# Fitting an antibody to a Fido domain

How does an antibody cover a greasy surface that has charged side chains all around it? This site, on a Fido domain-containing protein from candidate phyla bacteria, mixes aromatic rings, leucines and methionines with lysines and glutamates. A binder has to bury the first group while leaving the second with water or a polar partner.

The target sequence is: MRTKRMTVKEVEYVAFSFAQKLMTYDEPIPEFGTRFPNILESCIDTPFMQFNRKDLYRGLIGKASALFYFMIKNHPFQNGNKRIAVMTVLYLFHKNGKWIKMSNEDLYNFAKGIARSKPTSREKIIIQIQRTLKKYTIDLKDT

The starting antibody Fv is: VH: QITLKESGPTLVKPTQTLTLTCTFSGFSLSEFGVAVSWIRQPPGKALEWLASIDGNDDKNYNPSLKSRLTVTKDTSKNQVVLTMTNMDPVDTATYYCARLLLFTASYWGQGTLVTVSS VL: DIQMTQSPSSLSTSVGDRVTITCRASQDIYFALAWYQQKPGKAPKLLIYDATSLQSGVASRFSGSGSGTDFTFTISSLQPEDVATYFCQQARSLSLTFGQGTKLEIK

Folding the sequences together gives this model.
Amino acid sequence: MRTKRMTVKEVEYVAFSFAQKLMTYDEPIPEFGTRFPNILESCIDTPFMQFNRKDLYRGLIGKASALFYFMIKNHPFQNGNKRIAVMTVLYLFHKNGKWIKMSNEDLYNFAKGIARSKPTSREKIIIQIQRTLKKYTIDLKDT
Amino acid sequence: QITLKESGPTLVKPTQTLTLTCTFSGFSLSEFGVAVSWIRQPPGKALEWLASIDGNDDKNYNPSLKSRLTVTKDTSKNQVVLTMTNMDPVDTATYYCARLLLFTASYWGQGTLVTVSS
Amino acid sequence: DIQMTQSPSSLSTSVGDRVTITCRASQDIYFALAWYQQKPGKAPKLLIYDATSLQSGVASRFSGSGSGTDFTFTISSLQPEDVATYFCQQARSLSLTFGQGTKLEIK
């Protein structure tokens, strides 16, 4: 089963329709035009790459975990990277008929923990994200 | 299993206040992206959104009706309550409560017909 | 307020035919469009969310397309159980709005 992917326009939609409206406890989300376009495109595309004809990140969980990590750590936006990353992953799950049964606060605290991690811990952190997402993943019909 | 059920009076006189209760189970308003909305449908006519409330107690009202509407919640009872003042015969409709996820109504109650007449 | 203009208002066609219903938003709503089916005396049922995503348990003959302001709902091969009224709903604004509905009948 192919995992549906994200586009730049969908991330813009997520930032201004969901993150800005539903996660209001920090500075406003900056205008989308102030983003770093090459960094954002890399964050979106890398989780869907293949190596030797095999997915670099496997399934929805693998791809979403990489996406979450890259959007938090690579800073495609001047501000709001954690909030936009949370909503982008939720939207990716939603597109793929899934959801994450965690509270707003728990998801954002999880994102803060990732932001504070050492860059040298990348693979370990991505594996931890996978475990967390797998634990809380539910079918959208069960929401 | 997610369920919602509307309860309250089915007959109301003009000028009276309508109070409807939505009792739900299988989800919590504290879940991210979740809200409960009230939506009505006059017989043979389009759906009209009335009000929404989420777990953060953020409330939104249809601008054309907001002076007449109040929505509240009781999290301990899994209930959302709608109050609509100054009822008129044009307010005769089936009233639904629905669970929203990311502003889309994925689960609906069966609805309750409220008739406004003398 | 985001106005949703739905067309046609009614449609009568034959079992097996392709059915197309359109919905136009008064401003850009990106992908924030849902389609519902409502049978007489019943609550609406969600069929499609985010313009193109099929709700779990919904038959594959139903589909949605579009983004921005112009959206299309399609039944690829009409079945007798598809007799219903169909509504679009925009989910971009916190003030939700619905299309006026399309009543679908079989000849």

All structures and binding outcomes here come from a predictive model, and none is measured. Residues are numbered sequentially along each chain, without a standard antibody scheme. Each round tests one mutation on the working design, the best variant so far.

## The heavy-chain CDR3 loop

Round 1 tests heavy-chain L102V, shortening a leucine that rests against target Phe18, His94 and Trp99. The prediction: a worse binder. The model cannot place this variant reliably, so there are no new contacts to read. Valine is one carbon smaller and may not reach across this aromatic patch. Leucine stays.

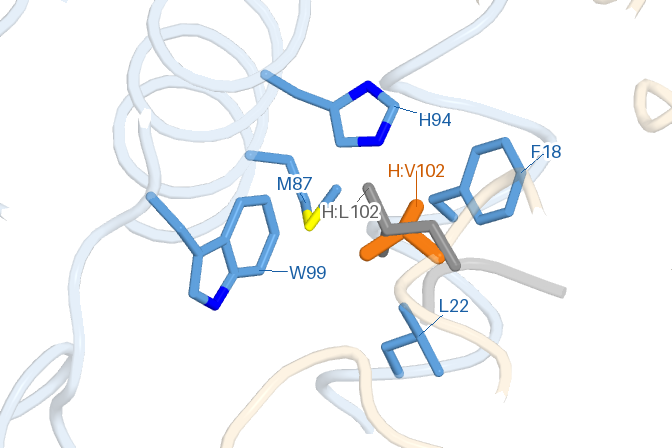
Heavy-chain L102V near target Phe18, His94 and Trp99, with the old side chain in gray, the new one in orange and target residues in blue. Dashes in these pictures mark polar contacts in a single prediction; the text goes by what most predictions agree on, which may be fewer bonds.

## The light chain and the charged edges

Round 2 tests light-chain Y30V in CDR1. The tyrosine lies against target Lys9, Glu12 and Tyr13 and hydrogen bonds to Glu12. The model reports essentially unaltered binding. Valine still touches Lys9 and Tyr13 but loses Glu12, which suggests that the hydrogen bond is dispensable. The working design keeps tyrosine.

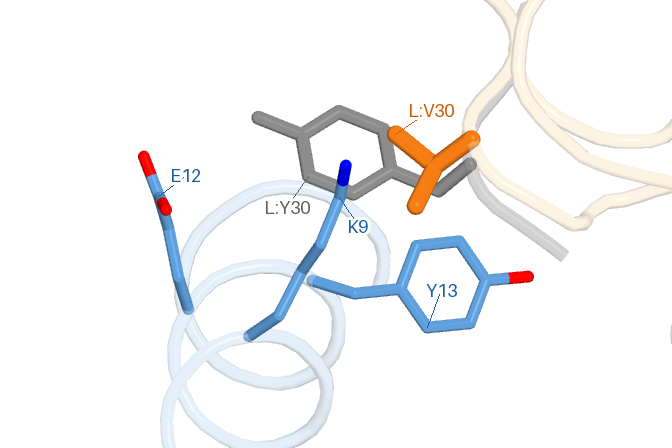
Light-chain Y30V beside target Lys9, Glu12 and Tyr13.

Round 3 brings light-chain S56E to CDR2, where the serine sits against target Lys141. As long as S56E is included, the binder is expected to fall far behind the working design. No dependable bound structure emerges. A glutamate beside a lysine looks like a ready salt bridge, and the known contacts do not explain the loss. Serine is retained.

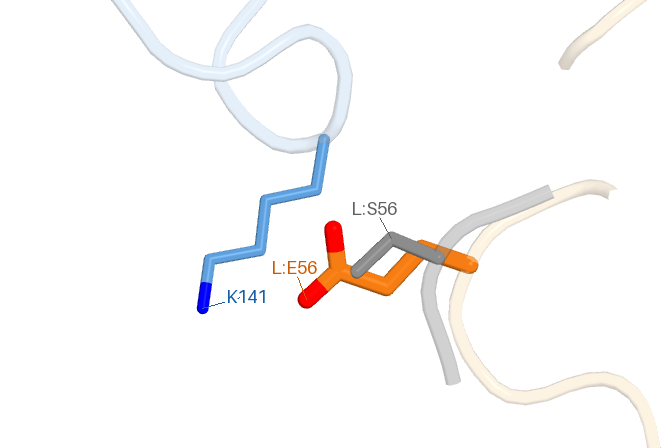
Light-chain S56E beside target Lys141.

Round 4 tries light-chain Y30H, giving a smaller, more polar ring to the position that meets target Lys9, Glu12 and Tyr13. The computed result: a far worse binder. Its placement on the target is uncertain, and the mutation is dropped. Since valine is tolerated, lost bulk is an unlikely cause. Histidine's polarity may suit this spot poorly, though the size of the penalty is unexplained.

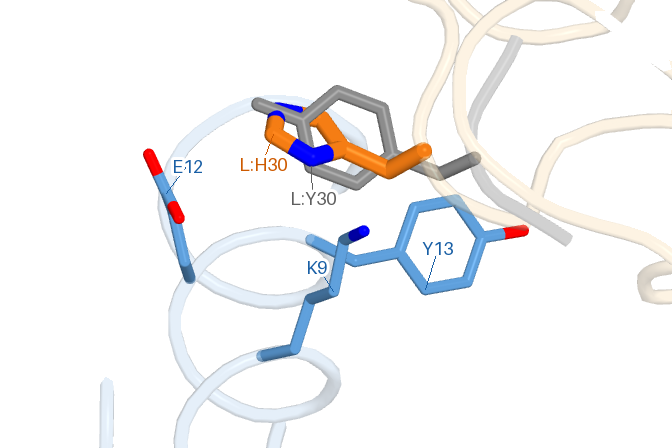
Light-chain Y30H with target Lys9, Glu12 and Tyr13.

## The light chain around the target's Tyr13 helix

Round 5 tests light-chain R92Y in CDR3, where the arginine's backbone hydrogen bonds to target Lys21. The model predicts improved binding, and R92Y joins the working design. Tyrosine preserves that bond and also settles against target Ser17. The gain may come from the added packing, from removing a positive charge near Lys21, or both.

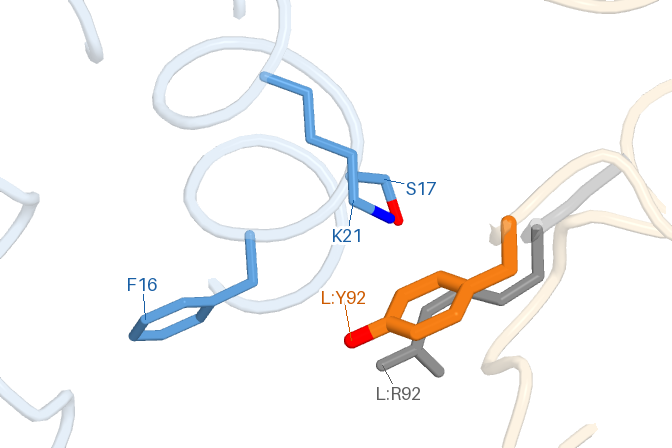
Light-chain R92Y near target Phe16, Ser17 and Lys21.

Round 6, light-chain A32G, removes a CDR1 methyl group that contacts target Tyr13. With A32G included, the binder is predicted to outbind the working design, so the mutation is carried forward. Glycine only grazes Tyr13, but the backbone of light-chain Tyr92 now bonds to target Ser17, and heavy-chain Phe103 reaches target Lys21. Light-chain Ser56 loses touch with target Lys141. The extra room or flexibility plausibly lets neighboring loops settle against the helix.

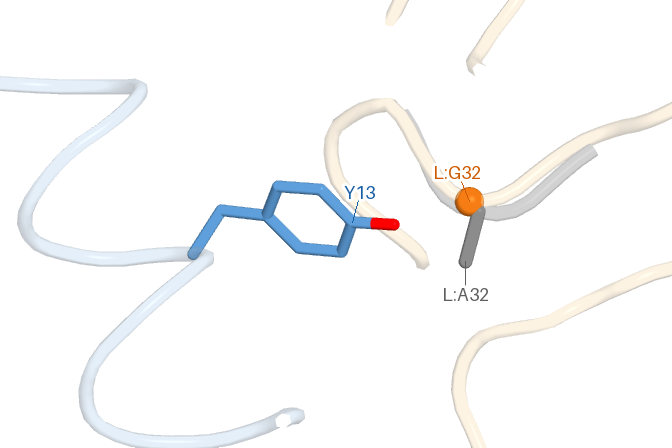
Light-chain A32G beside target Tyr13.

Round 7 tests light-chain Y30R, replacing the tyrosine that spans target Lys9, Glu12 and Tyr13. The prediction: a worse binder. Arginine forms a salt bridge with Glu12 and stays on Tyr13, but it leaves Lys9. Light-chain Asp50 gains a hydrogen bond to target Tyr13, while both contacts gained in round 6 disappear and light-chain Tyr49 parts from target Leu140. The salt bridge apparently does not repay the disturbed fit, and tyrosine stays.

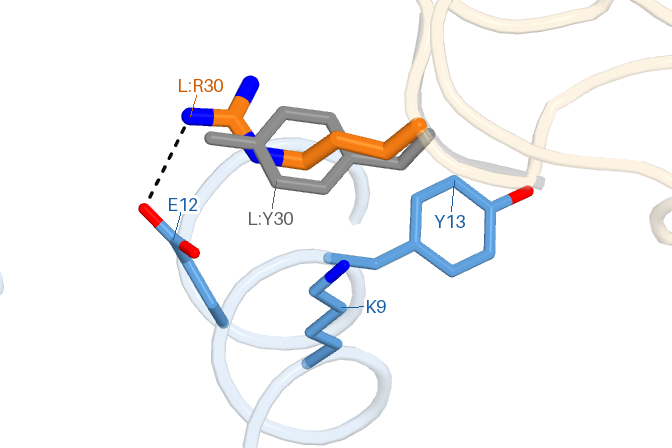
Light-chain Y30R with target Lys9, Glu12 and Tyr13.

Round 8 makes light-chain T52D at a CDR2 position with no lasting target contact. Modelled binding is about the same. Aspartate finds no partner either, which probably explains the indifference. Elsewhere, heavy-chain Glu31 regains a salt bridge to target Lys101 that is present in the starting design but has since lapsed. T52D is not kept.

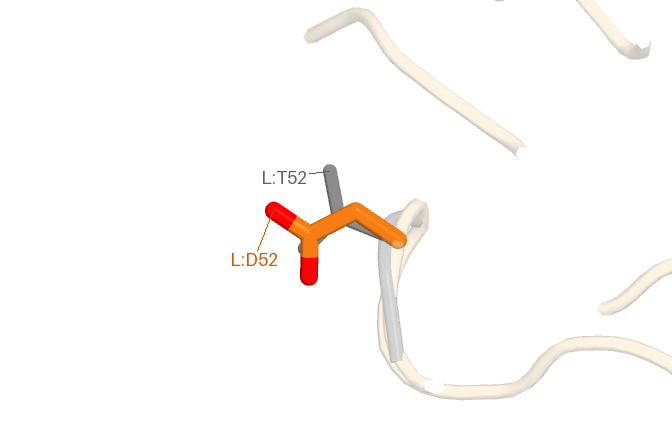
Light-chain T52D, with no target residue near enough to draw.

## Heavy-chain CDR1 and the target's Lys101 loop

Round 9 tests heavy-chain E31I. In the working design, this glutamate has no steady hold on the target. As long as E31I is included, the binder is expected to outbind the working design, and the mutation is adopted.

Isoleucine lies against target Lys101. Next door, heavy-chain Phe32 gains contact with target Val86 and a backbone hydrogen bond to target Trp99, while heavy-chain Ile2 meets target Asp142. Lysine has a long hydrocarbon stem beneath its charge, and packing against it may seat this loop better than an unreliable salt bridge does.

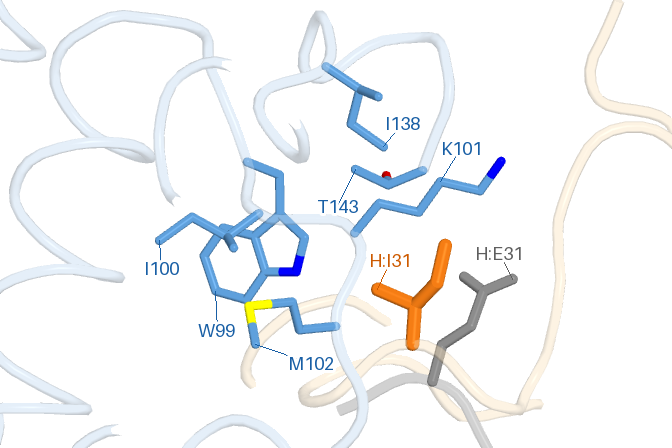
Heavy-chain E31I near target Trp99, Ile100, Lys101 and Met102.

Round 10 tries heavy-chain S30L, enlarging a serine that only brushes target Met102 and Ser103. The computed result: no real change in binding. Leucine skims those residues and target Asn104, probably burying too little surface to matter. The contact between heavy-chain Ile2 and target Asp142 is lost. Serine remains.

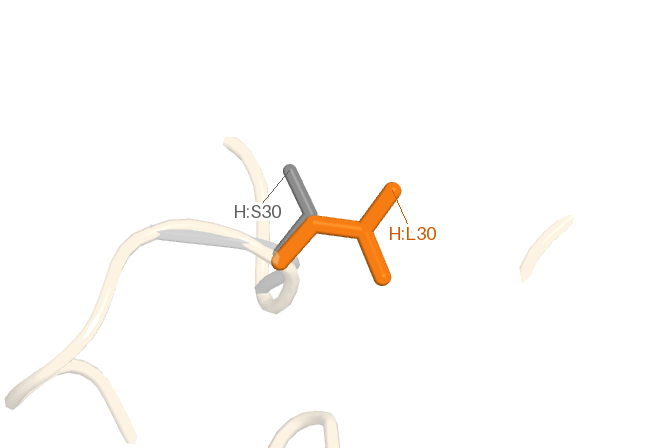
Heavy-chain S30L, with no target residue within drawing range.

Round 11 tests heavy-chain S30R on the same serine at the fringe of target Met102 and Ser103. The model reports essentially unaltered binding. Arginine makes the same glancing contacts, and heavy-chain Ile2 again leaves target Asp142. A position that accepts small, greasy and charged side chains alike probably faces mostly water. S30R is set aside.

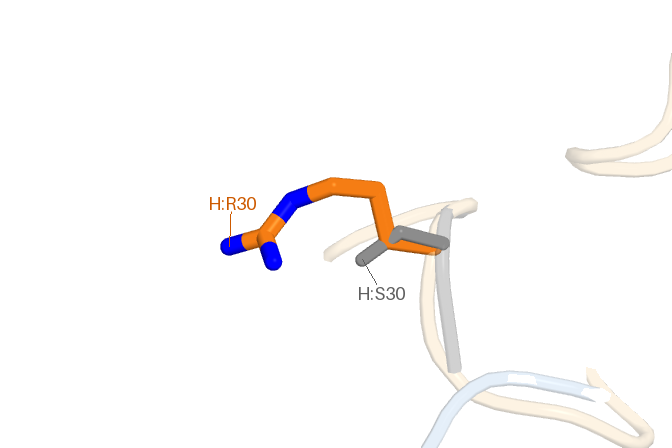
Heavy-chain S30R, with no target residue close enough to show.

## Both chains along the target helix

Round 12 tests light-chain F31L, replacing a CDR1 ring that covers target Lys9, Glu10 and Tyr13. With F31L included, the binder is predicted to track the working design closely. Leucine holds only Tyr13. Light-chain Asp50 gains a hydrogen bond to that residue, and light-chain Ser93 meets target Lys21. Meanwhile, light-chain Tyr49 loses its bond to the backbone of target His94, and heavy-chain packing against target Asp142 and Thr143 thins. The changes may roughly cancel, and phenylalanine is kept.

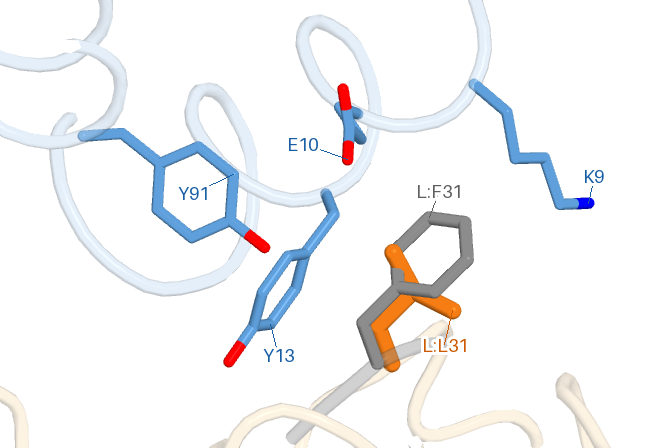
Light-chain F31L near target Lys9, Glu10, Tyr13 and Tyr91.

Round 13 makes heavy-chain F103I in CDR3, where the ring leans on target Phe18 and Leu22. The prediction: no appreciable change in binding. Isoleucine keeps Phe18 but gives up Leu22, and heavy-chain Ile2 slips off target Asp142. Neither lost contact seems to contribute much. The working design is unchanged.

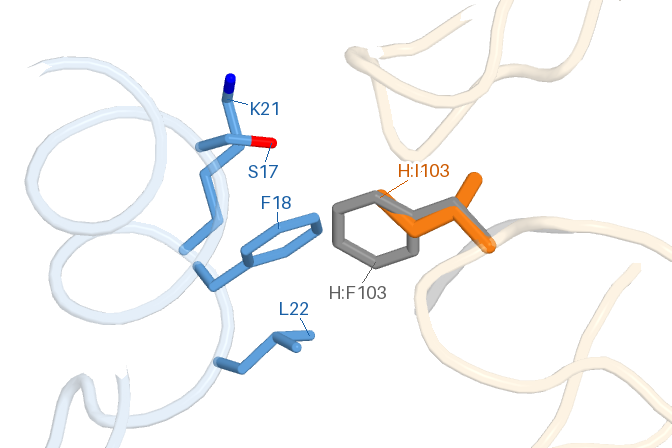
Heavy-chain F103I beside target Ser17, Phe18, Lys21 and Leu22.

Round 14, light-chain Y92R, restores the starting arginine. By now the tyrosine rests on target Tyr13 and Ser17, with its backbone bonded to Ser17. Modelled binding is about the same. Arginine also contacts Tyr13 and hydrogen bonds to Ser17, though its charge sits close to target Lys21. Heavy-chain Phe32 loses target Val86, and light-chain Leu94 loses target Lys21.

Tyrosine stays, but its advantage in round 5 appears to depend on context. With light-chain A32G and heavy-chain E31I both present, arginine makes contacts that it lacks in the starting design.

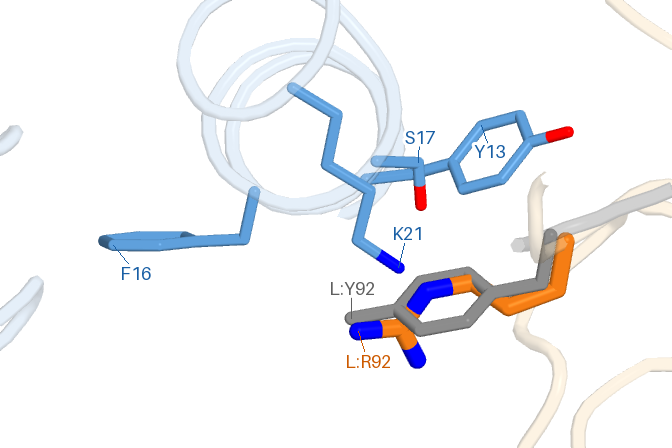
Light-chain Y92R near target Tyr13, Phe16, Ser17 and Lys21.

Round 15 tests heavy-chain L102I, reshaping the leucine that sits against target Phe18, His94 and Trp99. As long as L102I is included, the binder is expected to keep pace with the working design. Isoleucine holds all three partners, although heavy-chain Ile2 loses target Asp142. Valine and isoleucine both branch next to the backbone, so valine's penalty in round 1 more likely reflects size than branching. Leucine is retained.

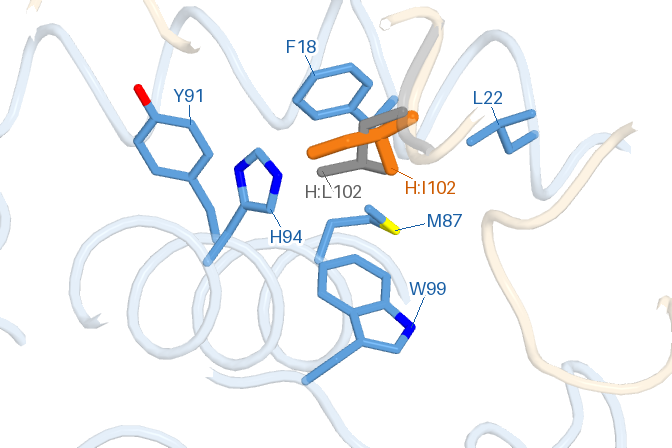
Heavy-chain L102I among target Phe18, Leu22, Met87, Tyr91, His94 and Trp99.

Round 16 tries heavy-chain F103Q, putting a polar amide in place of the ring on target Phe18 and Leu22. The computed result: little change in binding. Glutamine scarcely reaches Phe18, and the heavy chain loses its Ile2 contact with target Asp142 and its Phe32 contact with target Val86. Together with F103I, this suggests that the ring matters less than its hydrophobic surroundings imply. F103Q is not carried forward.

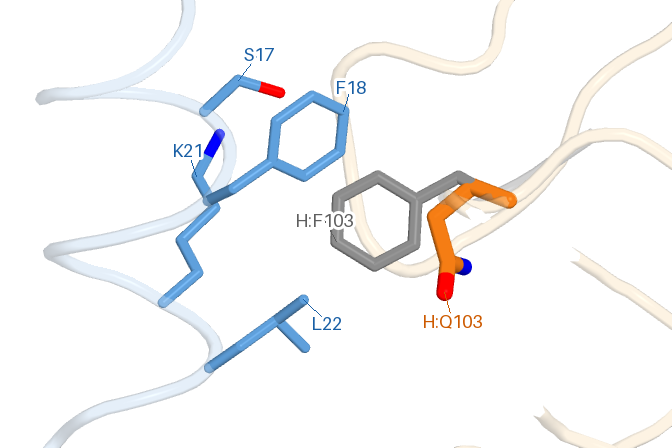
Heavy-chain F103Q beside target Ser17, Phe18, Lys21 and Leu22.

## The whole interface

The best design in the series combines light-chain R92Y, light-chain A32G and heavy-chain E31I. It is predicted to bind far better than the starting antibody, and its interface is modelled with confidence.

Its sequence is: VH: QITLKESGPTLVKPTQTLTLTCTFSGFSLSIFGVAVSWIRQPPGKALEWLASIDGNDDKNYNPSLKSRLTVTKDTSKNQVVLTMTNMDPVDTATYYCARLLLFTASYWGQGTLVTVSS VL: DIQMTQSPSSLSTSVGDRVTITCRASQDIYFGLAWYQQKPGKAPKLLIYDATSLQSGVASRFSGSGSGTDFTFTISSLQPEDVATYFCQQAYSLSLTFGQGTKLEIK

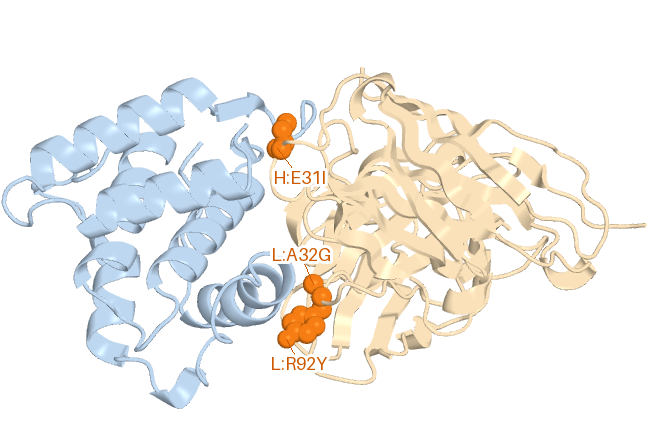
The final complex, with the target in pale blue, the binder in pale orange and side chains that differ from the start as orange spheres.

## What this target wants

On the heavy chain, the predictions favor a leucine-sized hydrophobic residue at position 102, against target Phe18, His94 and Trp99, and isoleucine over glutamate at position 31, beside target Lys101. Heavy-chain Phe32 sits in a broad pocket that includes target Leu22, Met23, Val86, Met87 and Leu90. It looks like an anchor, although no mutation tests it. Also untested are the hydrogen bonds from heavy-chain Arg99 to target Thr143 and from light-chain Tyr49 and Asp50 to target His94.

On the light chain, the predictions favor glycine at position 32 and tyrosine or valine at position 30, both facing target Tyr13. Tyrosine suits light-chain position 92, though arginine does about as well once the other two mutations are present. Heavy-chain positions 30 and 103 and light-chain positions 31 and 52 tolerate the replacements tried.

The predictions argue against valine at heavy-chain position 102, histidine or arginine at light-chain position 30, and glutamate at light-chain position 56. Despite the many charges on this target, placing an opposite charge beside one is a poor guide to predicted binding. The favored mutations instead appear to add uncharged packing or give the loops room to settle.